# Recognition of a mycobacterial PH domain-containing protein by a minibinder

The target was a PH domain-containing protein from Mycobacterium.

Target sequence, possibly a single domain of the protein: MDIDSTAVACTLAATERKSRLAWINELNAAVLRDHRRDGSRIELAYDPSAASRVRELVDREKECCPFLNFTIREEDEACILVIEAPGDTGTAADELLAAYVDRGPTGGP

Starting binder sequence: QSSLNLGDLKVTYESDEMISELTAKGDKFTATMTVKDKKKAERYKKFGQFLGVLNVPLVNKIIDSEDSEEAELMEEFARKIKREYKKFKKQ

Predicted structure:
Amino acid sequence: MDIDSTAVACTLAATERKSRLAWINELNAAVLRDHRRDGSRIELAYDPSAASRVRELVDREKECCPFLNFTIREEDEACILVIEAPGDTGTAADELLAAYVDRGPTGGP
Amino acid sequence: QSSLNLGDLKVTYESDEMISELTAKGDKFTATMTVKDKKKAERYKKFGQFLGVLNVPLVNKIIDSEDSEEAELMEEFARKIKREYKKFKKQ
């Protein structure tokens, strides 16, 4: 091991992540008006009254998912959340972004 | 090189840039990496977080699986991890 070597560690609880995504799905059921996927990017249009909850969503998601880019645009008629996966994630971007609009294990068709 | 331990899931990977050990016990992923160039540490930490989040559905499936399915699911996990390391190295 060289002088420049360093150790890094990260820990993720899979059931906690699943619960967090379920919370996002419940929020979306209440206040998400529309969403649009464009390549490695997804745009979610929320009711403007939801802005504080969308900000909480982003703050929490940035902690586990610093590899994603989150942008919030608050407009008179909508609160817009843009989530972008890095271009180097390839087909994994579909899986990552689908989670934000997926109905989860209890959802339909 | 990867190795699996059916009692506690453990995947190891080594390259000229890093040595990595991913473990899963219960519902927790832990990725530890010894990164040979300290200037790249943050990039590797983000990659570890990406791997963890990407594999959450498969890990939850392993947690819920019957014994007859577990080995196949663990093998799928190891293959998915190796594929992502190869893509990461090409960058």

All structures and binding outcomes described here were predicted by computation, and none was measured.

## The paired strands and the first helix

The first round put leucine in place of the binder's Ala31 and alanine in place of its Val59. Ala31, on the third strand, had shared a backbone hydrogen bond with target Cys10, and Val59, on the first helix, had rested against target Ala14. By the model's reckoning, the variant was a weaker binder than the starting sequence, which remained the working design. No reliable bound arrangement emerged, so crowding by the leucine could not be told apart from the loss of the valine's packing.

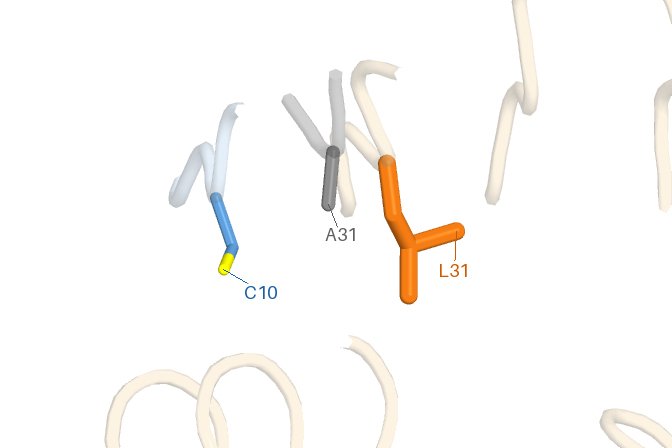
Leucine in place of binder Ala31 near target Cys10, with the old side chain gray, the new one orange and the target blue. Only one of the repeated predictions is pictured each time, with dashes for its possible hydrogen bonds; the text follows the consensus of the predictions, so the two can differ.

Round two put methionine in place of Thr34, which had grazed target Ser5, Thr6 and Ala7 from the third strand, and leucine in place of Lys45, which had met target Val8 from the first helix. The pair was predicted to be strongly affinity-reducing and was dropped. The model could not place this variant with confidence, leaving the cause unexplained.

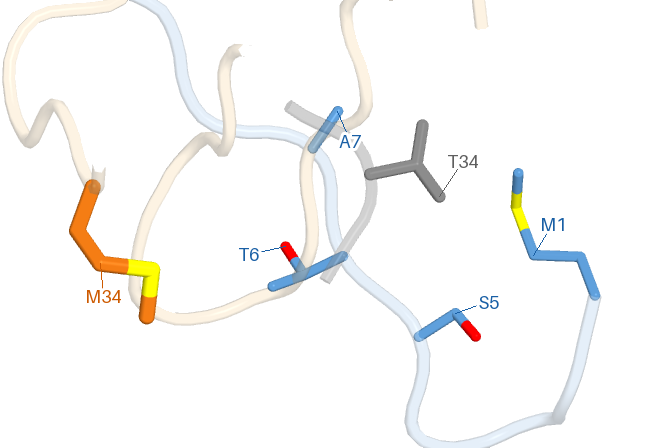
Methionine in place of binder Thr34, overlaid on the working design's pose near target Met1, Ser5, Thr6 and Ala7.

Round three put asparagine in place of Leu54, a first-helix residue that had lain against Ala92, Glu95 and Leu96 on a target helix. With this replacement, the complex was expected to form far less readily, and leucine stayed. No dependable pose was found. A shorter, polar amide probably made a poor substitute on a largely nonpolar patch.

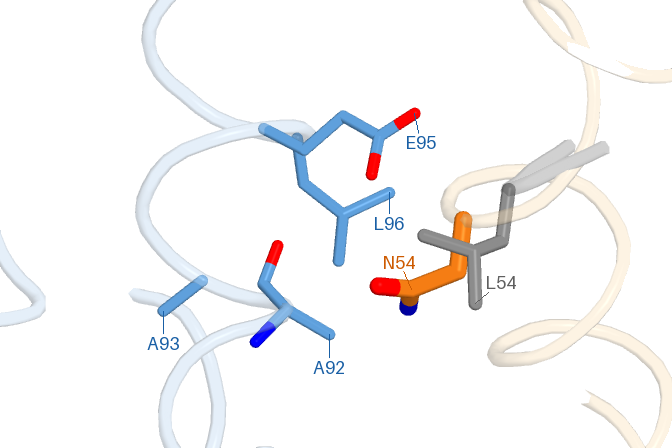
Asparagine in place of binder Leu54, overlaid on the working design's pose near target Ala92, Ala93, Glu95 and Leu96.

Round four tried glutamate in place of the same Leu54. The prediction read as a large loss for binding, and the working design was unchanged. Again the binder found no settled position. Burying a carboxylate is costly, particularly near an acid such as target Glu95, although the asparagine result suggested that losing the hydrophobic side chain was damaging even without a charge.

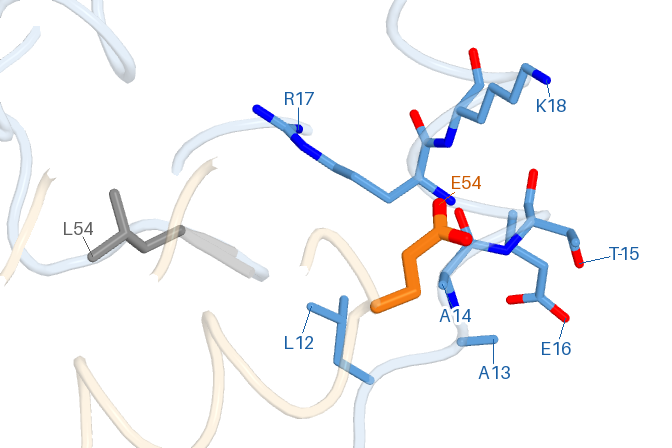
Glutamate in place of binder Leu54, overlaid on the working design's pose, with target residues Leu12 through Lys18 drawn.

Round five put arginine in place of Lys38, a first-helix residue that had made a backbone hydrogen bond with target Asp4 and touched both Asp4 and Thr6. The model judged the variant a weaker binder, so lysine was retained. The new contacts were uncertain. Because the positive charge was conserved, the broader shape of the guanidinium group may have been the difficulty.

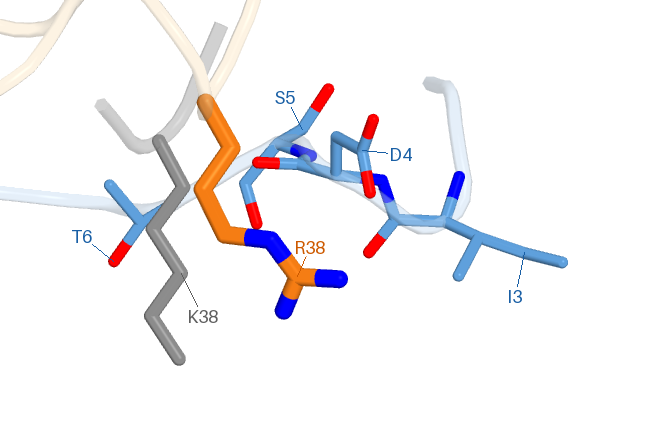
Arginine in place of binder Lys38, overlaid on the working design's pose near target Ile3, Asp4, Ser5 and Thr6.

Round six combined tryptophan in place of Phe29 with alanine in place of Val53. The strand backbone at Phe29 had paired with target Leu12, while the helical Val53 had nestled among target Leu12, Cys65 and Phe67. Computation marked the combination as sharply affinity-reducing, and it was set aside. No trustworthy complex resulted. Less hydrophobic packing at position 53 was a plausible contributor, but so was the bulk of the indole at position 29.

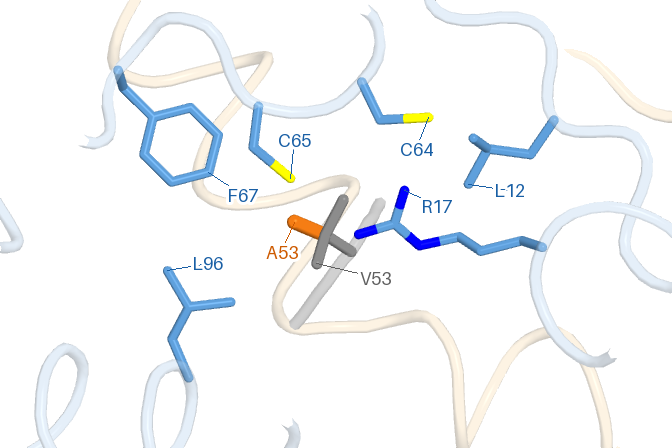
Alanine in place of binder Val53, with target Leu12, Arg17, Cys64, Cys65, Phe67 and Leu96.

Round seven put leucine in place of Asp27 and alanine in place of Val56. From a loop, Asp27 had touched target Ala13 and Thr15 and hydrogen-bonded to Ala14 and Thr15. From the first helix, Val56 had met target Leu12, Ala14 and Arg17. The altered binder was predicted to form its complex much less readily and was not kept. Its pose was unresolved, but leucine can make no side-chain hydrogen bonds and alanine offers little packing surface, so either replacement could have been responsible.

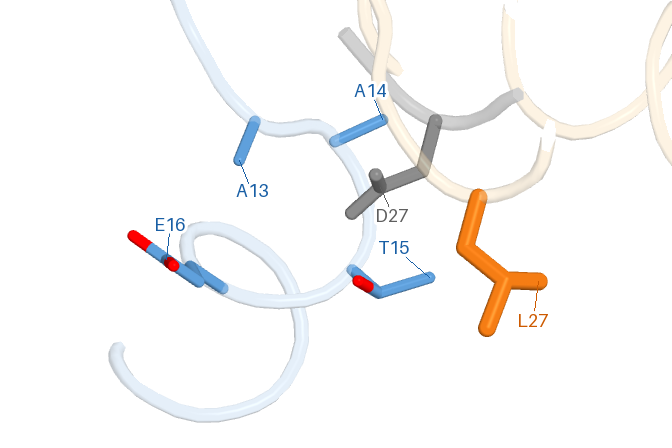
Leucine in place of binder Asp27, overlaid on the working design's pose near target Ala13, Ala14, Thr15 and Glu16.

## The middle of the first helix and its surroundings

Round eight put serine in place of Asn55, a first-helix residue with no persistent target contact. As modelled, this was a gain for binding, and the Ser55 variant became the working design.

Serine itself only brushed target Cys10, but the binder's pose shifted. Binder Asp27 gained packing against target Ala14 and a hydrogen bond to its backbone, and binder Ala31 gained a backbone bond with target Ala9. In exchange, Asp27 stopped packing against target Thr15, binder Lys28 left target Ala13, and binder Thr30 lost its bond to target Thr11. The smaller side chain may have let helix and strand settle differently against the target. Several binder residues had new neighbours from this point on.

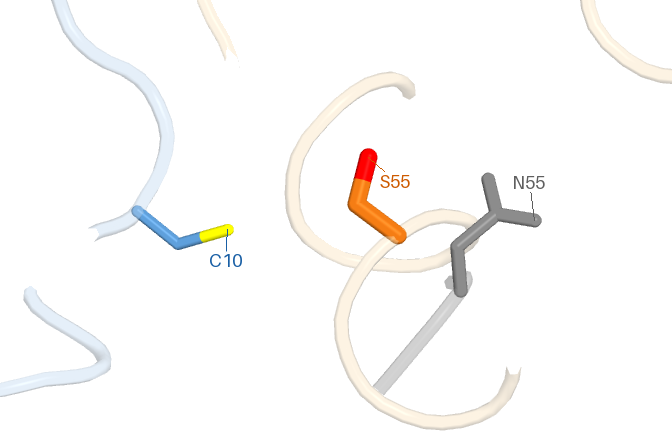
Serine in place of binder Asn55 near target Cys10, with the earlier binder superimposed on the new pose.

Round nine put glutamine in place of Gly52 and arginine in place of Lys80. Gly52, on the first helix, had been just within reach of target Ala9 and Phe67, and Lys80, on the second, had formed a salt bridge with target Glu95. By the model's estimate, the variant was about as good a binder as the working design, and it was not adopted. Gln52 leaned on target Val8 and Phe67, while Arg80 kept the salt bridge and added a hydrogen bond to target Thr91. Losses elsewhere may have offset these additions, among them a salt bridge between binder Lys61 and target Glu95.

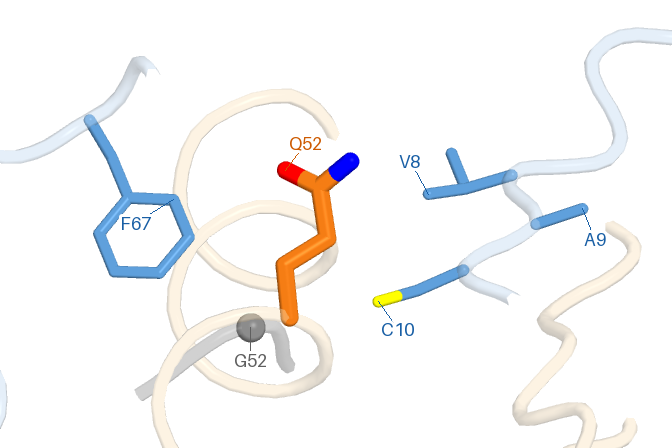
Glutamine in place of binder Gly52, with target Val8, Ala9, Cys10 and Phe67.

Round ten put valine in place of Thr32, which had touched target Thr6 and Val8 from the third strand, and threonine in place of Val59, which now lay against target Leu12. The predicted effect was heavily affinity-reducing, and both were discarded. The binder could not be positioned reliably. Valine and threonine are nearly alike in shape, so the cause probably lay in polarity, with a hydroxyl removed at one site and introduced beside a leucine at the other.

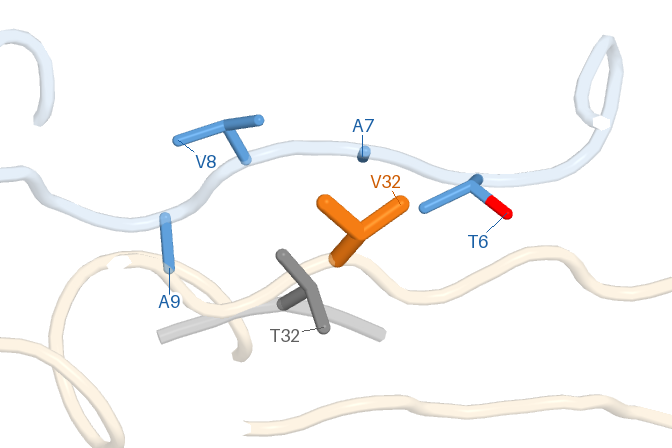
Valine in place of binder Thr32, overlaid on the working design's pose near target Thr6, Ala7, Val8 and Ala9.

Round eleven tried alanine in place of Val53 by itself. In the shifted pose, this valine had sat in a pocket of target Phe67, Pro86, Thr89, Ala92, Ala93 and Leu96. The complex was expected to form less readily, so valine stayed. Alanine reached only Phe67 and Pro86 of that pocket, and the binder's Asp27 and Thr32 also lost contacts. A lone methyl group seemed too small to fill the space.

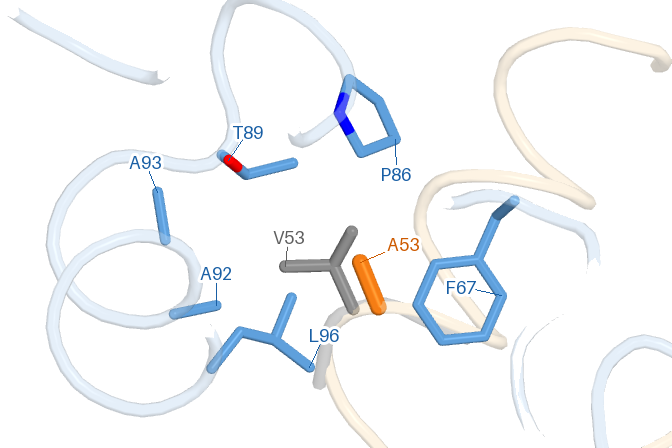
Alanine in place of binder Val53, with target Phe67, Pro86, Thr89, Ala92, Ala93 and Leu96.

Round twelve paired histidine in place of Pro57 with arginine in place of Lys80. The proline, within the first helix, had pressed on target Glu95 and Leu96, and the lysine had bridged to the same Glu95. The prediction amounted to a large gain for binding, and both replacements entered the working design.

His57 kept the proline's partners, and Arg80 again bonded to target Thr91 as well as Glu95. Binder Lys61 lost its salt bridge, and binder Thr32 its contact with target Thr6. Proline lacks the amide hydrogen used in helical hydrogen bonding, so its removal may have steadied the helix. The neutral result with Arg80 in round nine pointed toward His57, but neither replacement was tried alone, and the credit could not be divided.

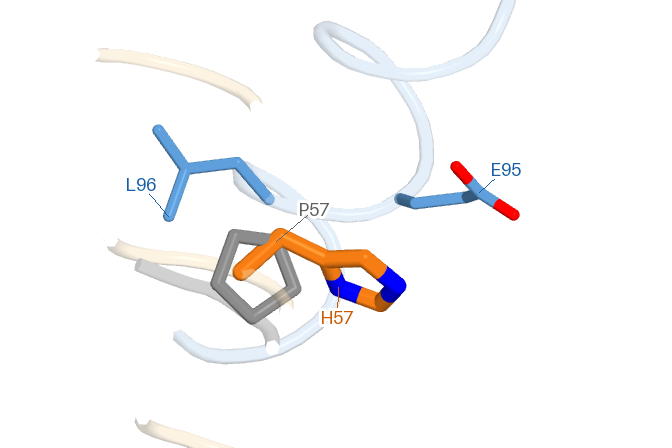
Histidine in place of binder Pro57, with target Glu95 and Leu96.

Round thirteen returned to glutamate in place of Leu54, which by now made only glancing contact with target Ala92. The model rated this variant a far weaker binder than the working design, and it was dropped. Glutamate made the same faint contact. Some contacts appeared elsewhere, including a backbone bond between binder Met33 and target Val8, while the binder's Asp27 and Phe29 lost contacts with target Ala14. Taken with rounds three and four, this suggested that position 54 needed a nonpolar side chain, perhaps partly to support the binder's own fold.

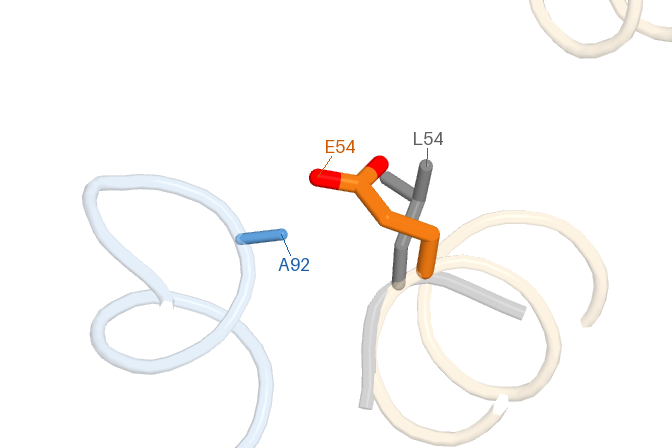
Glutamate in place of binder Leu54, with target Ala92.

## Along the helical face

Round fourteen put phenylalanine in place of Ile63, which had lain against target Ala14, Arg17, Lys18 and Pro105 from the far end of the first helix. The replacement was computed to be severely affinity-reducing and went no further. The ring found no lasting target contact, and the pose moved. Binder Gln49 traded target Pro86 for Pro66, binder Phe50 picked up target Phe67 and Leu96, and binder Lys46 lost its salt bridge with target Asp88. The site probably suited a compact, branched side chain better than a rigid ring.

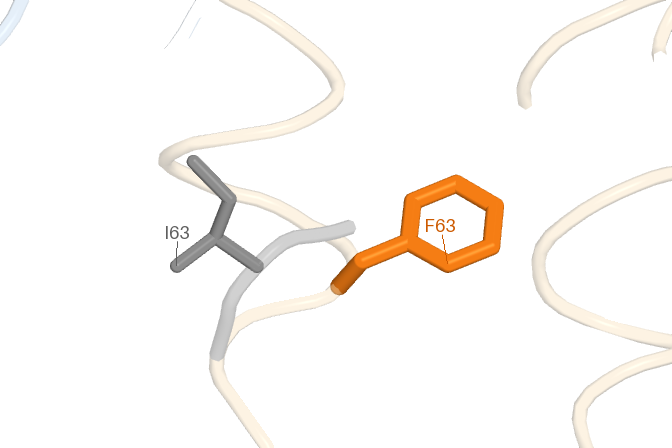
Phenylalanine in place of binder Ile63, with the earlier binder superimposed on the new pose and no target residue near enough to draw.

Round fifteen put alanine in place of Gln49 and arginine in place of Val56, both on the first helix. Gln49 had touched target Pro86, and Val56 had been surrounded by target Cys10, Leu12, Cys65, Phe67 and Leu96. With these replacements, the complex was predicted to form far less readily, and neither was kept. No convincing pose remained. A long, charged side chain in that hydrophobic cluster was a likely cause, though the loss of Gln49 could also have mattered.

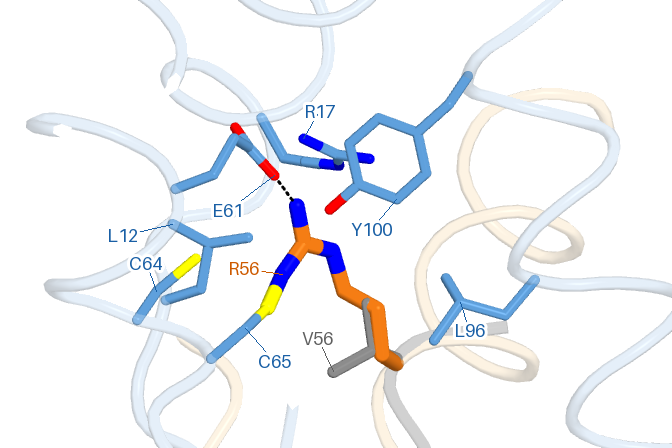
Arginine in place of binder Val56, with target Leu12, Arg17, Glu61, Cys64, Cys65, Leu96 and Tyr100.

## The loops and the strand edge

Round sixteen put threonine in place of Glu69, in a loop, and valine in place of Glu70, on the second helix. Neither glutamate had been in regular contact with the target. On the computed evidence, the pair was a gain for binding, and both joined the working design.

The new residues also stayed clear of the target. Elsewhere, binder Leu4 came to rest on target Ala14 and Thr15, with a hydrogen bond from its backbone to Thr15, while the binder's Asp27, Lys28 and Phe29 gave up some packing. Direct contacts did not explain the result. Removing the negative charges may have acted through the binder's conformation or its overall electrostatics.

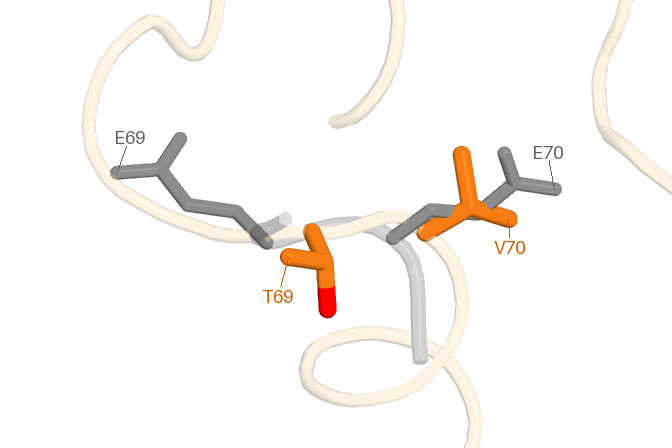
Threonine in place of binder Glu69 and valine in place of binder Glu70, with no target residue near enough to draw.

Round seventeen put glutamine in place of Leu4 and tyrosine in place of Ile63. The loop residue Leu4 had covered target Ala14, Thr15 and Lys18, and Ile63 had leaned on target Arg17 and Lys18. By the model's account, the variant was a much weaker binder, and the working design stood. Gln4 held no stable contact. Tyr63 touched target Ala14 and Lys18 and hydrogen-bonded to the Ala14 backbone, but the binder's Asp27 and Phe29 lost contacts. Release of the loop, a ring at position 63, or both may have unsettled this end of the interface.

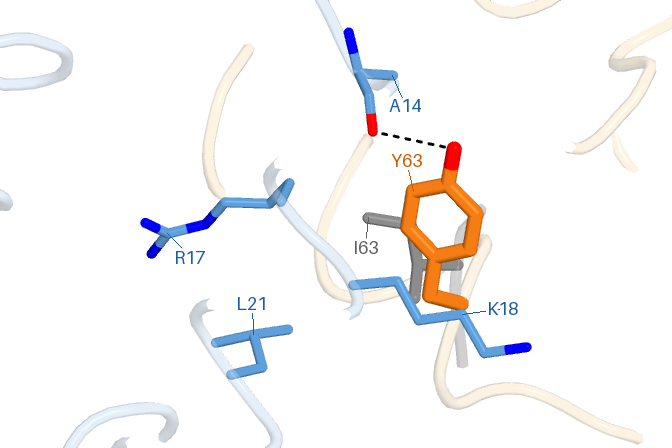
Tyrosine in place of binder Ile63, with target Ala14, Arg17, Lys18 and Leu21.

Round eighteen put lysine in place of Met33, a third-strand residue whose backbone had paired with target Ala7. The prediction classed it as strongly affinity-reducing, and methionine was retained. The model reached no firm bound structure. Lysine can make the same backbone bond, so the trouble presumably came from its side chain, which may have brought a charge into packing that supported the strand.

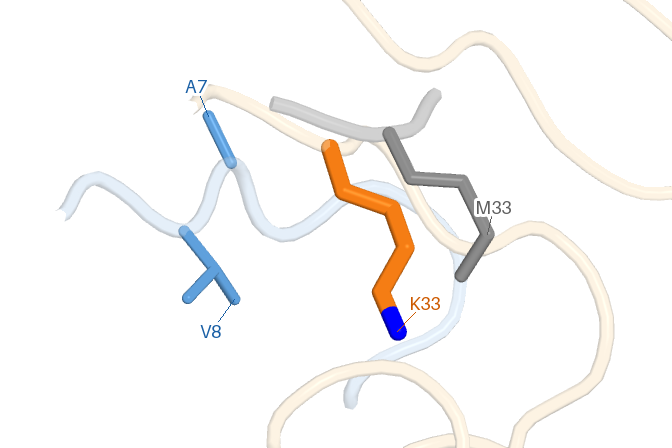
Lysine in place of binder Met33, with target Ala7 and Val8.

Round nineteen put tyrosine in place of the same Met33 and serine in place of Asn60, a first-helix residue that had hydrogen-bonded to target Arg17 and touched Leu21. The complex was expected to form much less readily, and the pair was left behind. Tyr33 kept the backbone bond with target Ala7 and added packing there, but Ser60 scarcely reached target Arg17 and Leu21. Binder Val59 gained a contact with target Ala14, while the binder's Asp27 and Phe29 lost contacts. Serine may have been too short, or tyrosine, like lysine, may have fitted the methionine's space poorly.

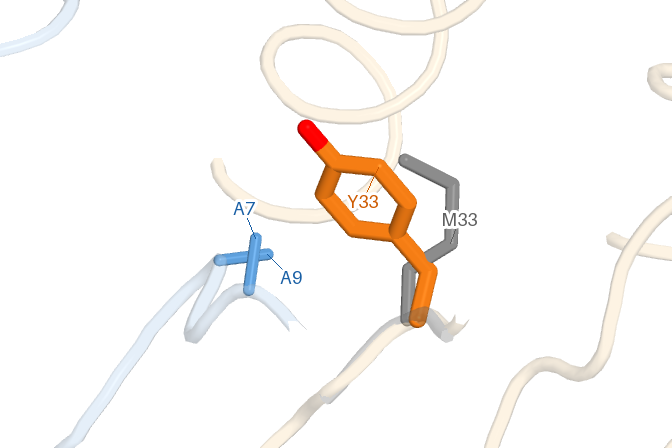
Tyrosine in place of binder Met33, with target Ala7 and Ala9.

## The interface as a whole

The best design overall came from round sixteen and carried Ser55, His57, Thr69, Val70 and Arg80. It was predicted to bind far better than the starting design, and its interface was modelled with confidence.

Final binder sequence: QSSLNLGDLKVTYESDEMISELTAKGDKFTATMTVKDKKKAERYKKFGQFLGVLSVHLVNKIIDSEDSTVAELMEEFARRIKREYKKFKKQ

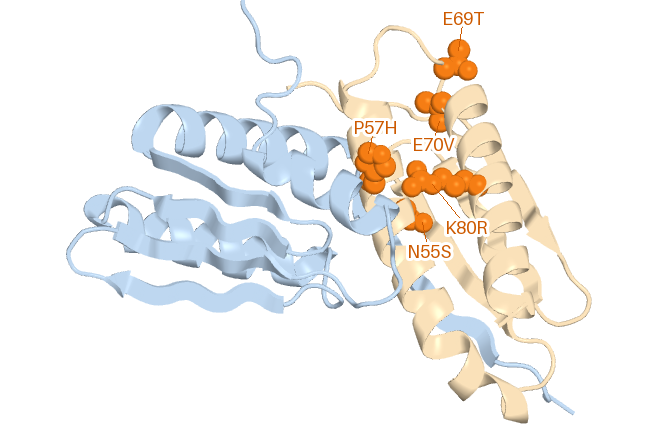
The whole final complex, with the target pale blue, the binder pale orange and the side chains that differ from the start as orange spheres.

The predictions favored a binder that paired backbone to backbone with the target's strand from Ser5 to Leu12, using binder Phe29, Ala31, Met33 and Val35. Binder Lys38 secured one end near target Ile3. At the other, the polar Asp27 and nonpolar Leu4 of the binder held target Ala14 and Thr15.

Beside this strand, they favored a helix with aliphatic side chains of moderate size. The binder's Val53 and Val56 covered the hydrophobic surface around target Phe67 and Leu96, its Leu54 met target Ala92, and its Val59 and Ile63 extended the packing over target Leu12, Arg17 and Lys18. A small serine suited position 55, next to target Cys10. Polar contacts ringed this core, joining binder Asn60 to target Arg17, binder Lys46 to target Asp88, and binder Arg80 to target Thr91 and Glu95. His57 with Arg80, and Thr69 with Val70, were supported only as pairs.

Among single replacements in the binder, the predictions disfavored a polar or acidic residue at 54, alanine at 53, phenylalanine at 63, lysine at 33 and arginine at 38. Paired replacements gave less certain warnings against shrinking Val56 or Val59 or making either polar or charged. Every predicted gain left the binder's aliphatic contact residues in place and changed positions beside them or away from the interface.